Interviewer: What surface does this minibinder cover on its target, a bacterial thioesterase?

Designer: A largely hydrophobic patch formed by helices, neighbouring strands and loops, with charged side chains at its margins. The structures and binding outcomes here are all computer predictions, not measurements.

Interviewer: The target sequence is: MLAKLPMAYLAGLRIATLTSELASVTIPYKYINKNPFNSIYFACLSMAAELSTGALCMMYVYRAHPAISMLVVHMEADFTKKAVGTITFTCQDGQLIQQAVETTKAAGQGVTVTATSIGTDERGEQVAIFRYTWSLKAKTGS

The starting binder, 63 residues long, is: MTANEFLEIAVDYGLKGLREGPSQMSDFGISFGFAAVNEYMDSDLEPDVREQAEEFMRKMEAQ

Here is the predicted structure of the unmutated complex.
Amino acid sequence: MLAKLPMAYLAGLRIATLTSELASVTIPYKYINKNPFNSIYFACLSMAAELSTGALCMMYVYRAHPAISMLVVHMEADFTKKAVGTITFTCQDGQLIQQAVETTKAAGQGVTVTATSIGTDERGEQVAIFRYTWSLKAKTGS
Amino acid sequence: MTANEFLEIAVDYGLKGLREGPSQMSDFGISFGFAAVNEYMDSDLEPDVREQAEEFMRKMEAQ
Repeated sequence: MLAKLPMAYLAGLRIATLTSELASVTIPYKYINKNPFNSIYFACLSMAAELSTGALCMMYVYRAHPAISMLVVHMEADFTKKAVGTITFTCQDGQLIQQAVETTKAAGQGVTVTATSIGTDERGEQVAIFRYTWSLKAKTGS
Repeated sequence: MTANEFLEIAVDYGLKGLREGPSQMSDFGISFGFAAVNEYMDSDLEPDVREQAEEFMRKMEAQ
């Protein structure tokens, strides 16, 4: 039963804010998310960060003509503080992503865009920085 | 963007992901759909948007 649920559901990810410029995703501190040292497991942090960057991509490619594929091709992370409590991952690169979408539509060639997501704890202190590189490609002849 | 508009888009991605089978894009679309449902399902939703979100959840349970 539980094995059929996606990890994003089990982890309790929530898209708290989504505008043309900004997406924020929260991940709660809960038993299934925590490591043995009572902080949020870093793979769970990476899911929230990925979603904050990819949600902006998905909004800009939604029902695009021509259709645009998207794929993560690289990620990197810096962990700066123990992640305790609910962590909010915020990506503010909507304009950068919009420009990448327009470029691939105009050129018909794949482009990459690297979006930054900053995780902050309930006190507003940074706990992690993720950079996700998305490959976006408008489909030729679509 | 309103909660209705956002949830409708996110659930549409989720339903597409379920329909198309396993891939990075499908998995991501399903995750996007669930994260939106987790936040907005209790909002004042239009009946058709609520019905779509409920369909998405039912299809996930059937997996």

What does Ala35→Ile, in the binder's second helix, do?

Designer: Predicted affinity is essentially unchanged. Ala35 lies against target Leu13, Arg14 and Ile15, with a backbone hydrogen bond to Ile15. Isoleucine touches target Ala8 instead, and gains and losses elsewhere may cancel. The parent sequence, meaning the best design so far, stays as it is.

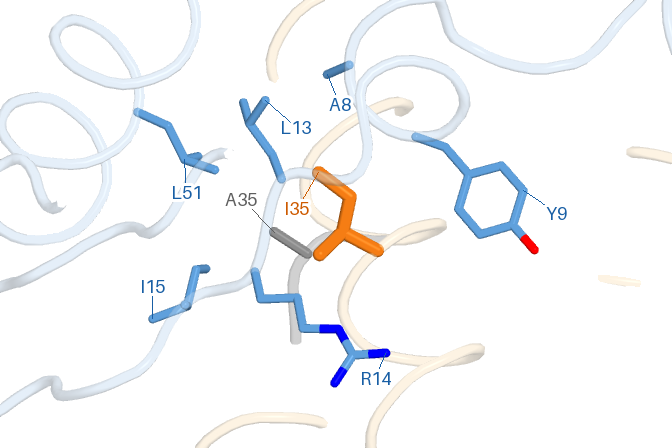
Ala35→Ile near target Ala8, Leu13, Arg14 and Ile15, with the old side chain gray, the new one orange and target residues blue. Here and below, any dashes link polar atoms that lie close in one sampled model; a bond that most other predictions lack is treated as absent in the text.

Interviewer: What about Ala35→Glu together with Ala36→Ile?

Designer: The calculation disfavors the pair. In the parent, binder Ala35 sits against the target backbone and Ala36 only grazes target Ile15. The variant cannot be placed reliably on the target, so there are no new contacts to interpret, and neither substitution can be singled out.

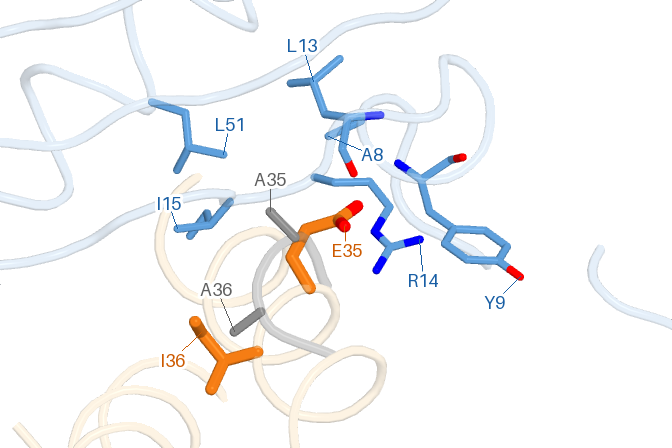
Ala35→Glu and Ala36→Ile, with target Leu13, Arg14 and Ile15.

Interviewer: And Phe28→Ser, earlier in that helix?

Designer: It makes no appreciable difference to predicted affinity. Phe28 rests against target Glu50, Leu51, Gly54, Met58, Met70 and Trp134. Serine gives up that packing and hydrogen-bonds to Glu50. The new bond may compensate, or the ring may contribute less than its contacts suggest. The parent is kept.

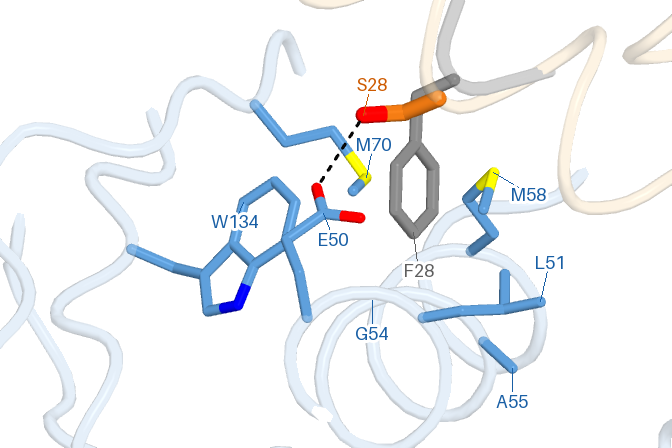
Phe28→Ser among target Glu50, Leu51, Met58, Met70 and Trp134.

Interviewer: How does Phe6→Ile, in the binder's first helix, fare?

Designer: Predicted affinity increases greatly, and this variant becomes the parent sequence. Phe6 touches target Ile15, Leu18 and Met59, whereas isoleucine keeps only Leu18. Binder Met1 now reaches target Leu18 and binder Tyr40 reaches target Ile15, although binder Ile9 and Phe32 lose target Met59. The smaller side chain may let its neighbours settle closer to the target strand.

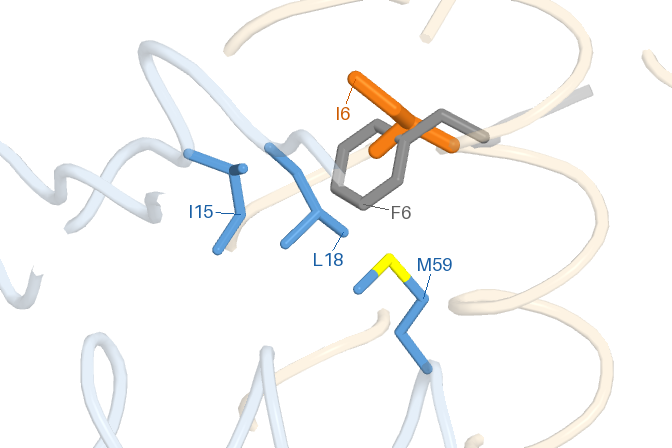
Phe6→Ile beside target Ile15, Leu18 and Met59.

Interviewer: What comes of combining Ala3→Asp and Phe34→Leu?

Designer: The calculation has no real preference, so neither is carried forward. Binder position 3 makes no lasting target contact with either side chain. In the second helix, leucine covers target Pro6 and Tyr9 as phenylalanine does. Binder Asn38 and Met57 pick up target Tyr9, while binder Ile30 loses target Pro6.

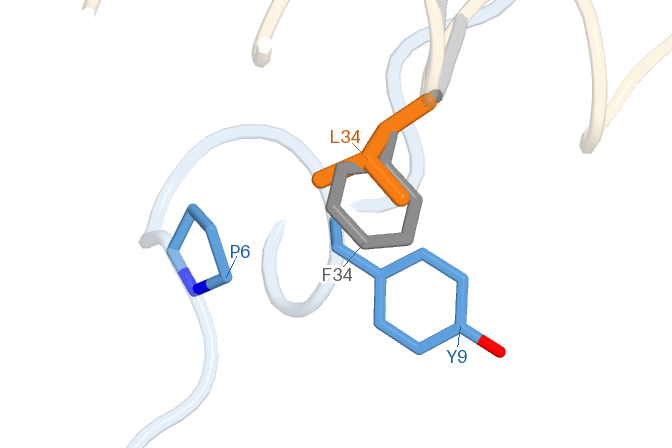
Phe34→Leu against target Pro6 and Tyr9.

Interviewer: And Glu39→Tyr, late in the second helix?

Designer: Predicted affinity decreases sharply. Glu39 lies against target Arg14 and Ile15 and forms a salt bridge with the arginine. Tyrosine touches both and adds target Ala16, but it has no negative charge. The extra surface is apparently a poor exchange for the charge pair.

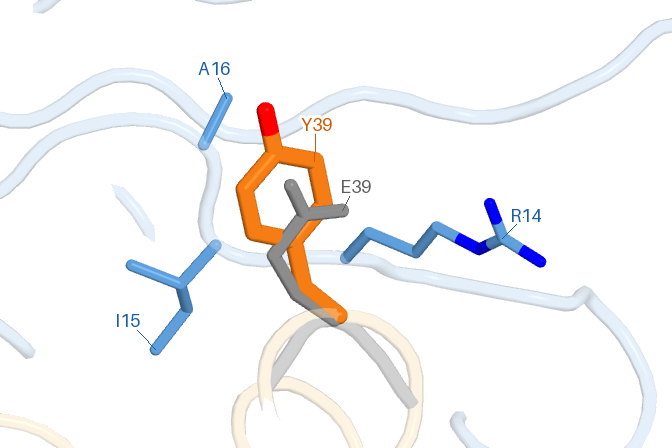
Glu39→Tyr beside target Arg14, Ile15 and Ala16.

Interviewer: What happens with Tyr13→Phe plus Tyr40→Phe?

Designer: This variant is disfavored by the calculation. Both binder tyrosines hydrogen-bond to the target backbone, Tyr13 at Met58 and Tyr62, and Tyr40 at Ile15 and Ala16. The phenylalanines preserve the packing but lack the hydroxyls for those bonds. Binder Asp12 also loses its polar links to target Tyr62 and Arg63, while binder Glu8 pairs with Arg63. Lost hydrogen bonds are a plausible cause, but this pair cannot show which site matters.

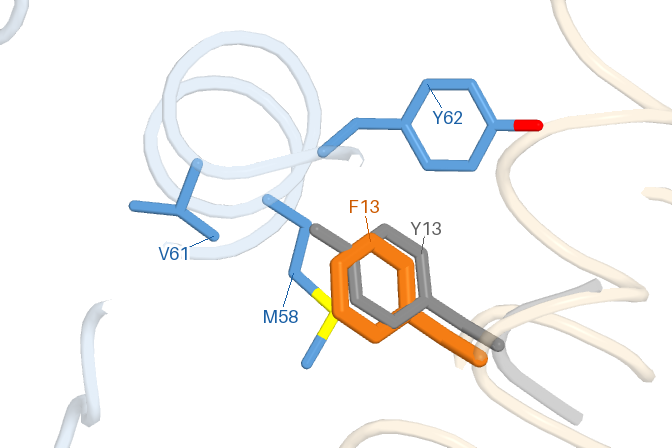
Tyr13→Phe with target Met58, Val61 and Tyr62.

Interviewer: How about Ile9→Met with Phe34→Leu?

Designer: Predicted affinity increases, and both substitutions enter the parent sequence. In the first helix, binder Ile9 touches only target Tyr62, while the longer, flexible methionine also reaches target Met59. Binder Leu34 keeps target Pro6 and Tyr9. Its neutral showing alongside Ala3→Asp hints that methionine supplies the gain, though neither substitution appears alone.

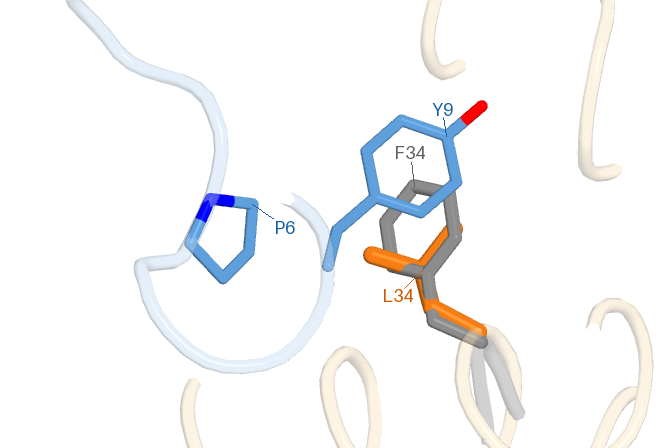
Phe34→Leu next to target Pro6 and Tyr9.

Interviewer: What does Phe28→Leu do?

Designer: The calculation favors it, making it the new parent. Leucine retains target Glu50, Leu51, Met58 and Trp134 and gives up Gly54, while binder Met25 gains target Met58. Since serine roughly matches phenylalanine here, the ring seems dispensable. Leucine may offer hydrophobic packing that serine lacks while fitting more easily than the ring.

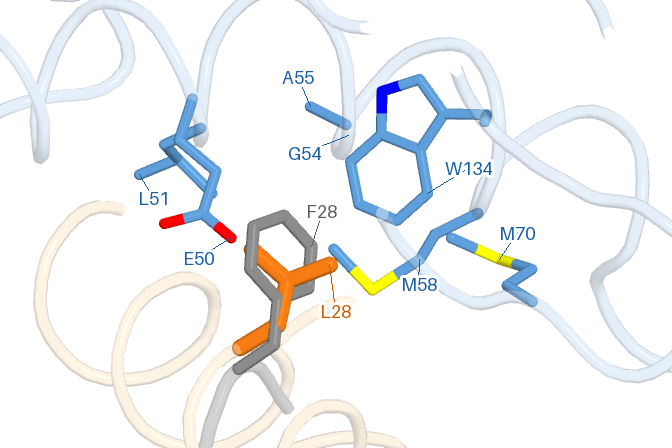
Phe28→Leu among target Glu50, Leu51, Gly54, Met58 and Trp134.

Interviewer: And Ala35→Tyr?

Designer: There is a large decrease in predicted affinity. Tyrosine still touches target Ile15 but loses alanine's backbone hydrogen bond to it, along with the contacts to target Leu13 and Arg14. Target Leu18 also loses its backbone bond with binder Met1 and its packing with binder Ile6. The large ring probably shifts the binder away from this strand.

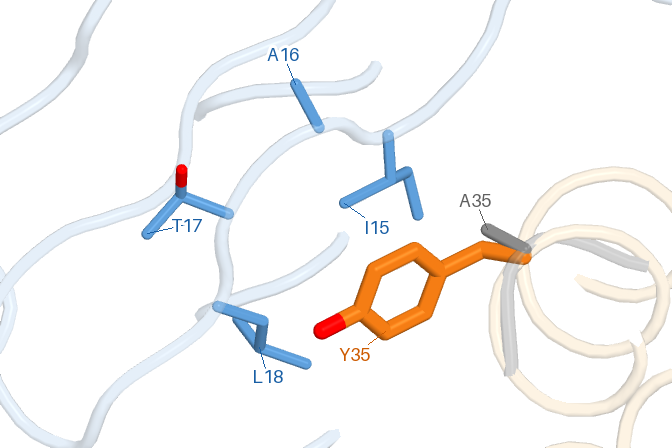
Ala35→Tyr, with the old binder laid onto the new pose, near target Ile15, Ala16, Thr17 and Leu18.

Interviewer: What about Tyr13→Arg together with Leu28→Phe?

Designer: Predicted affinity decreases. Arginine stays against target Met58 and Tyr62 but lacks tyrosine's hydrogen bonds to their backbone. Phenylalanine picks up target Gly54 and Met70 and loses Glu50. Restoring that ring undoes a favored substitution, which could account for the decrease, so arginine's own effect is uncertain.

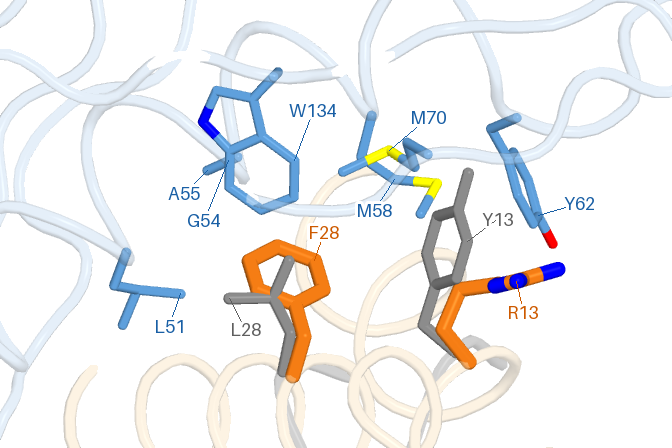
Leu28→Phe and Tyr13→Arg, with target Leu51, Met58, Tyr62, Met70 and Trp134.

Interviewer: How does Ser31→Ala, in the second helix, compare with the parent?

Designer: The two are about level in the calculation, and serine stays. Either residue only brushes target Ala8 and Leu51, which suggests that the hydroxyl does little at this interface.

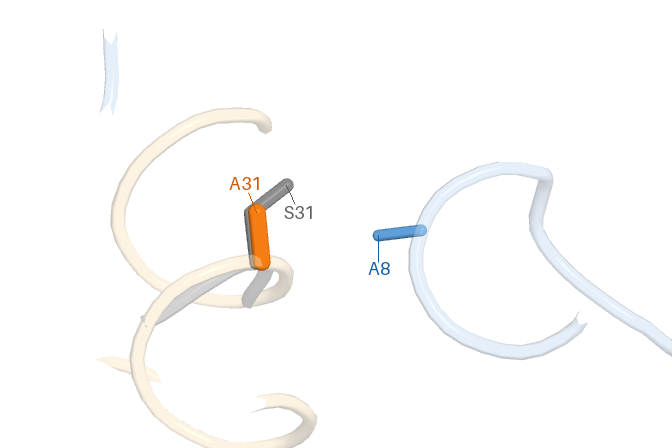
Ser31→Ala near target Ala8.

Interviewer: And Tyr13→Phe combined with Ser31→Ala?

Designer: Predicted affinity holds steady, so the parent is retained. Binder Ala31 remains marginal, and Phe13 lies against target Met58 and Tyr62 without tyrosine's hydrogen bonds. Because Ser31→Ala is neutral alone, those bonds look dispensable. That points toward Tyr40→Phe as the cost in the earlier double phenylalanine variant, although the parent differs.

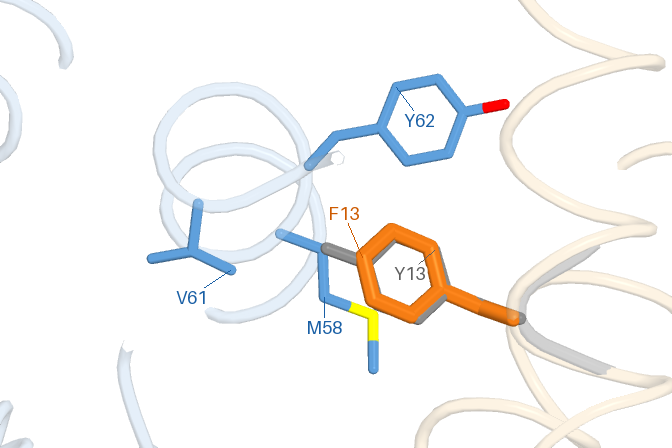
Tyr13→Phe beside target Met58, Val61 and Tyr62.

Interviewer: What is the effect of Glu39→Leu?

Designer: It is disfavored by the calculation. Leucine touches target Arg14 but loses the salt bridge and the contact with target Ile15, and binder Asn38 no longer packs against the arginine. With both tyrosine and leucine falling short, the negative charge is probably what suits this position.

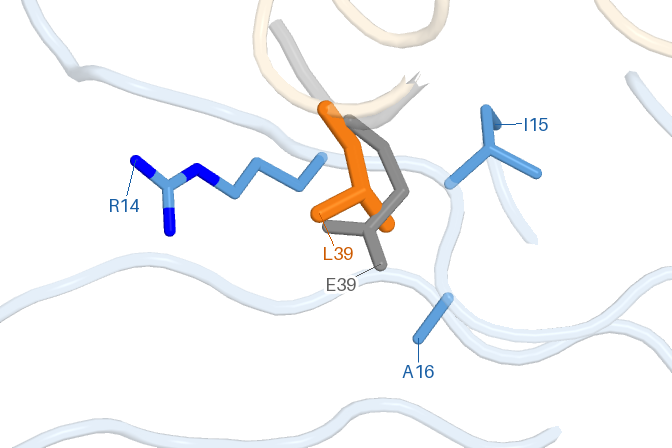
Glu39→Leu with target Arg14, Ile15 and Ala16.

Interviewer: What about Met9→Ile with Ala35→Asp?

Designer: Predicted affinity decreases steeply. Isoleucine keeps target Tyr62 but loses Met59. Aspartate preserves alanine's contacts, including the backbone bond, and extends to target Leu51, while binder Met1 loses its backbone bond to target Leu18. Burying a charge among hydrophobic residues is likely to be costly, but either substitution could contribute.

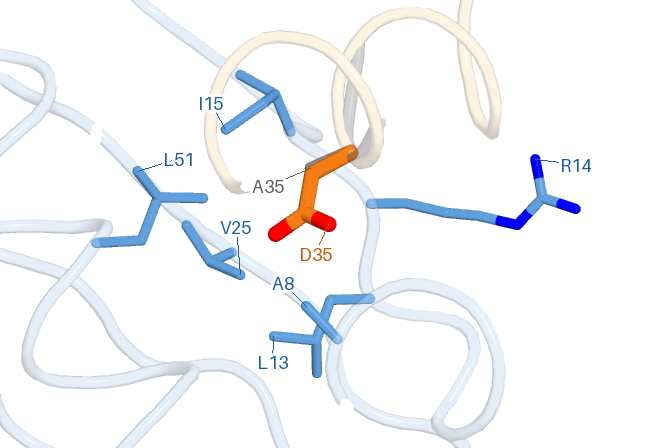
Ala35→Asp among target Leu13, Arg14, Ile15 and Leu51.

Interviewer: And Ala35→Asn?

Designer: The calculation strongly disfavors it. Asparagine keeps target Leu13 and Ile15 and reaches Leu51, but loses Arg14 and the backbone bond to Ile15. Isoleucine also loses that bond and is tolerated in the starting design, so neither the bond nor size alone explains this. A polar amide may be poorly satisfied in these hydrophobic surroundings.

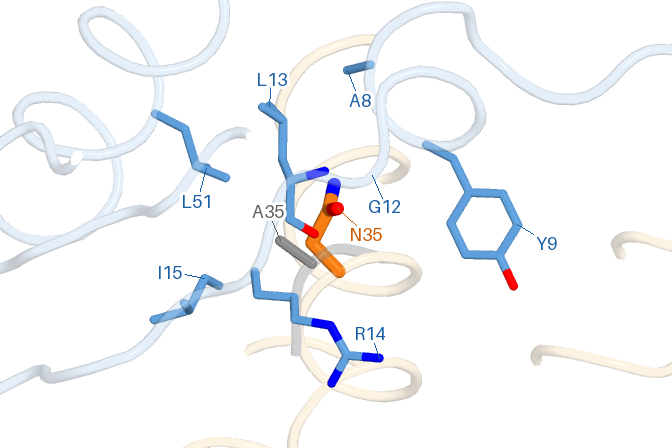
Ala35→Asn near target Leu13, Arg14, Ile15 and Leu51.

Interviewer: Which design ranks highest overall?

Designer: The one carrying Phe6→Ile, Ile9→Met, Phe28→Leu and Phe34→Leu. Its predicted affinity is far above that of the start, and its interface is modelled with confidence.

Its sequence is: MTANEILEMAVDYGLKGLREGPSQMSDLGISFGLAAVNEYMDSDLEPDVREQAEEFMRKMEAQ

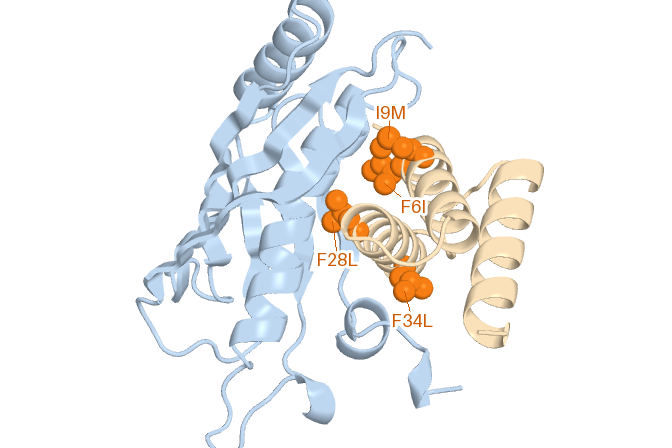
The whole final complex, with the target pale blue, the binder pale orange and side chains that differ from the start as orange spheres.

Interviewer: So what does this target want from a binder?

Designer: The predictions favor medium-sized aliphatic side chains over phenylalanine at two binder positions: Ile6 against target Leu18, and Leu28 against target Leu51, Met58 and Trp134. Binder Met9, spanning target Met59 and Tyr62, is favored in company with Leu34. Binder Gln24, Met25 and Phe32 also line the interface, though no variant tests them.

Along the target strand, the predictions favor binder Glu39 paired with target Arg14, alanine at position 35 against target Ile15, and probably binder Tyr40 with its hydroxyl on the target backbone. The hydroxyls of binder Tyr13 and Ser31 appear optional. What they argue against is replacing Glu39 with an uncharged side chain, or putting a polar group or a large ring at position 35.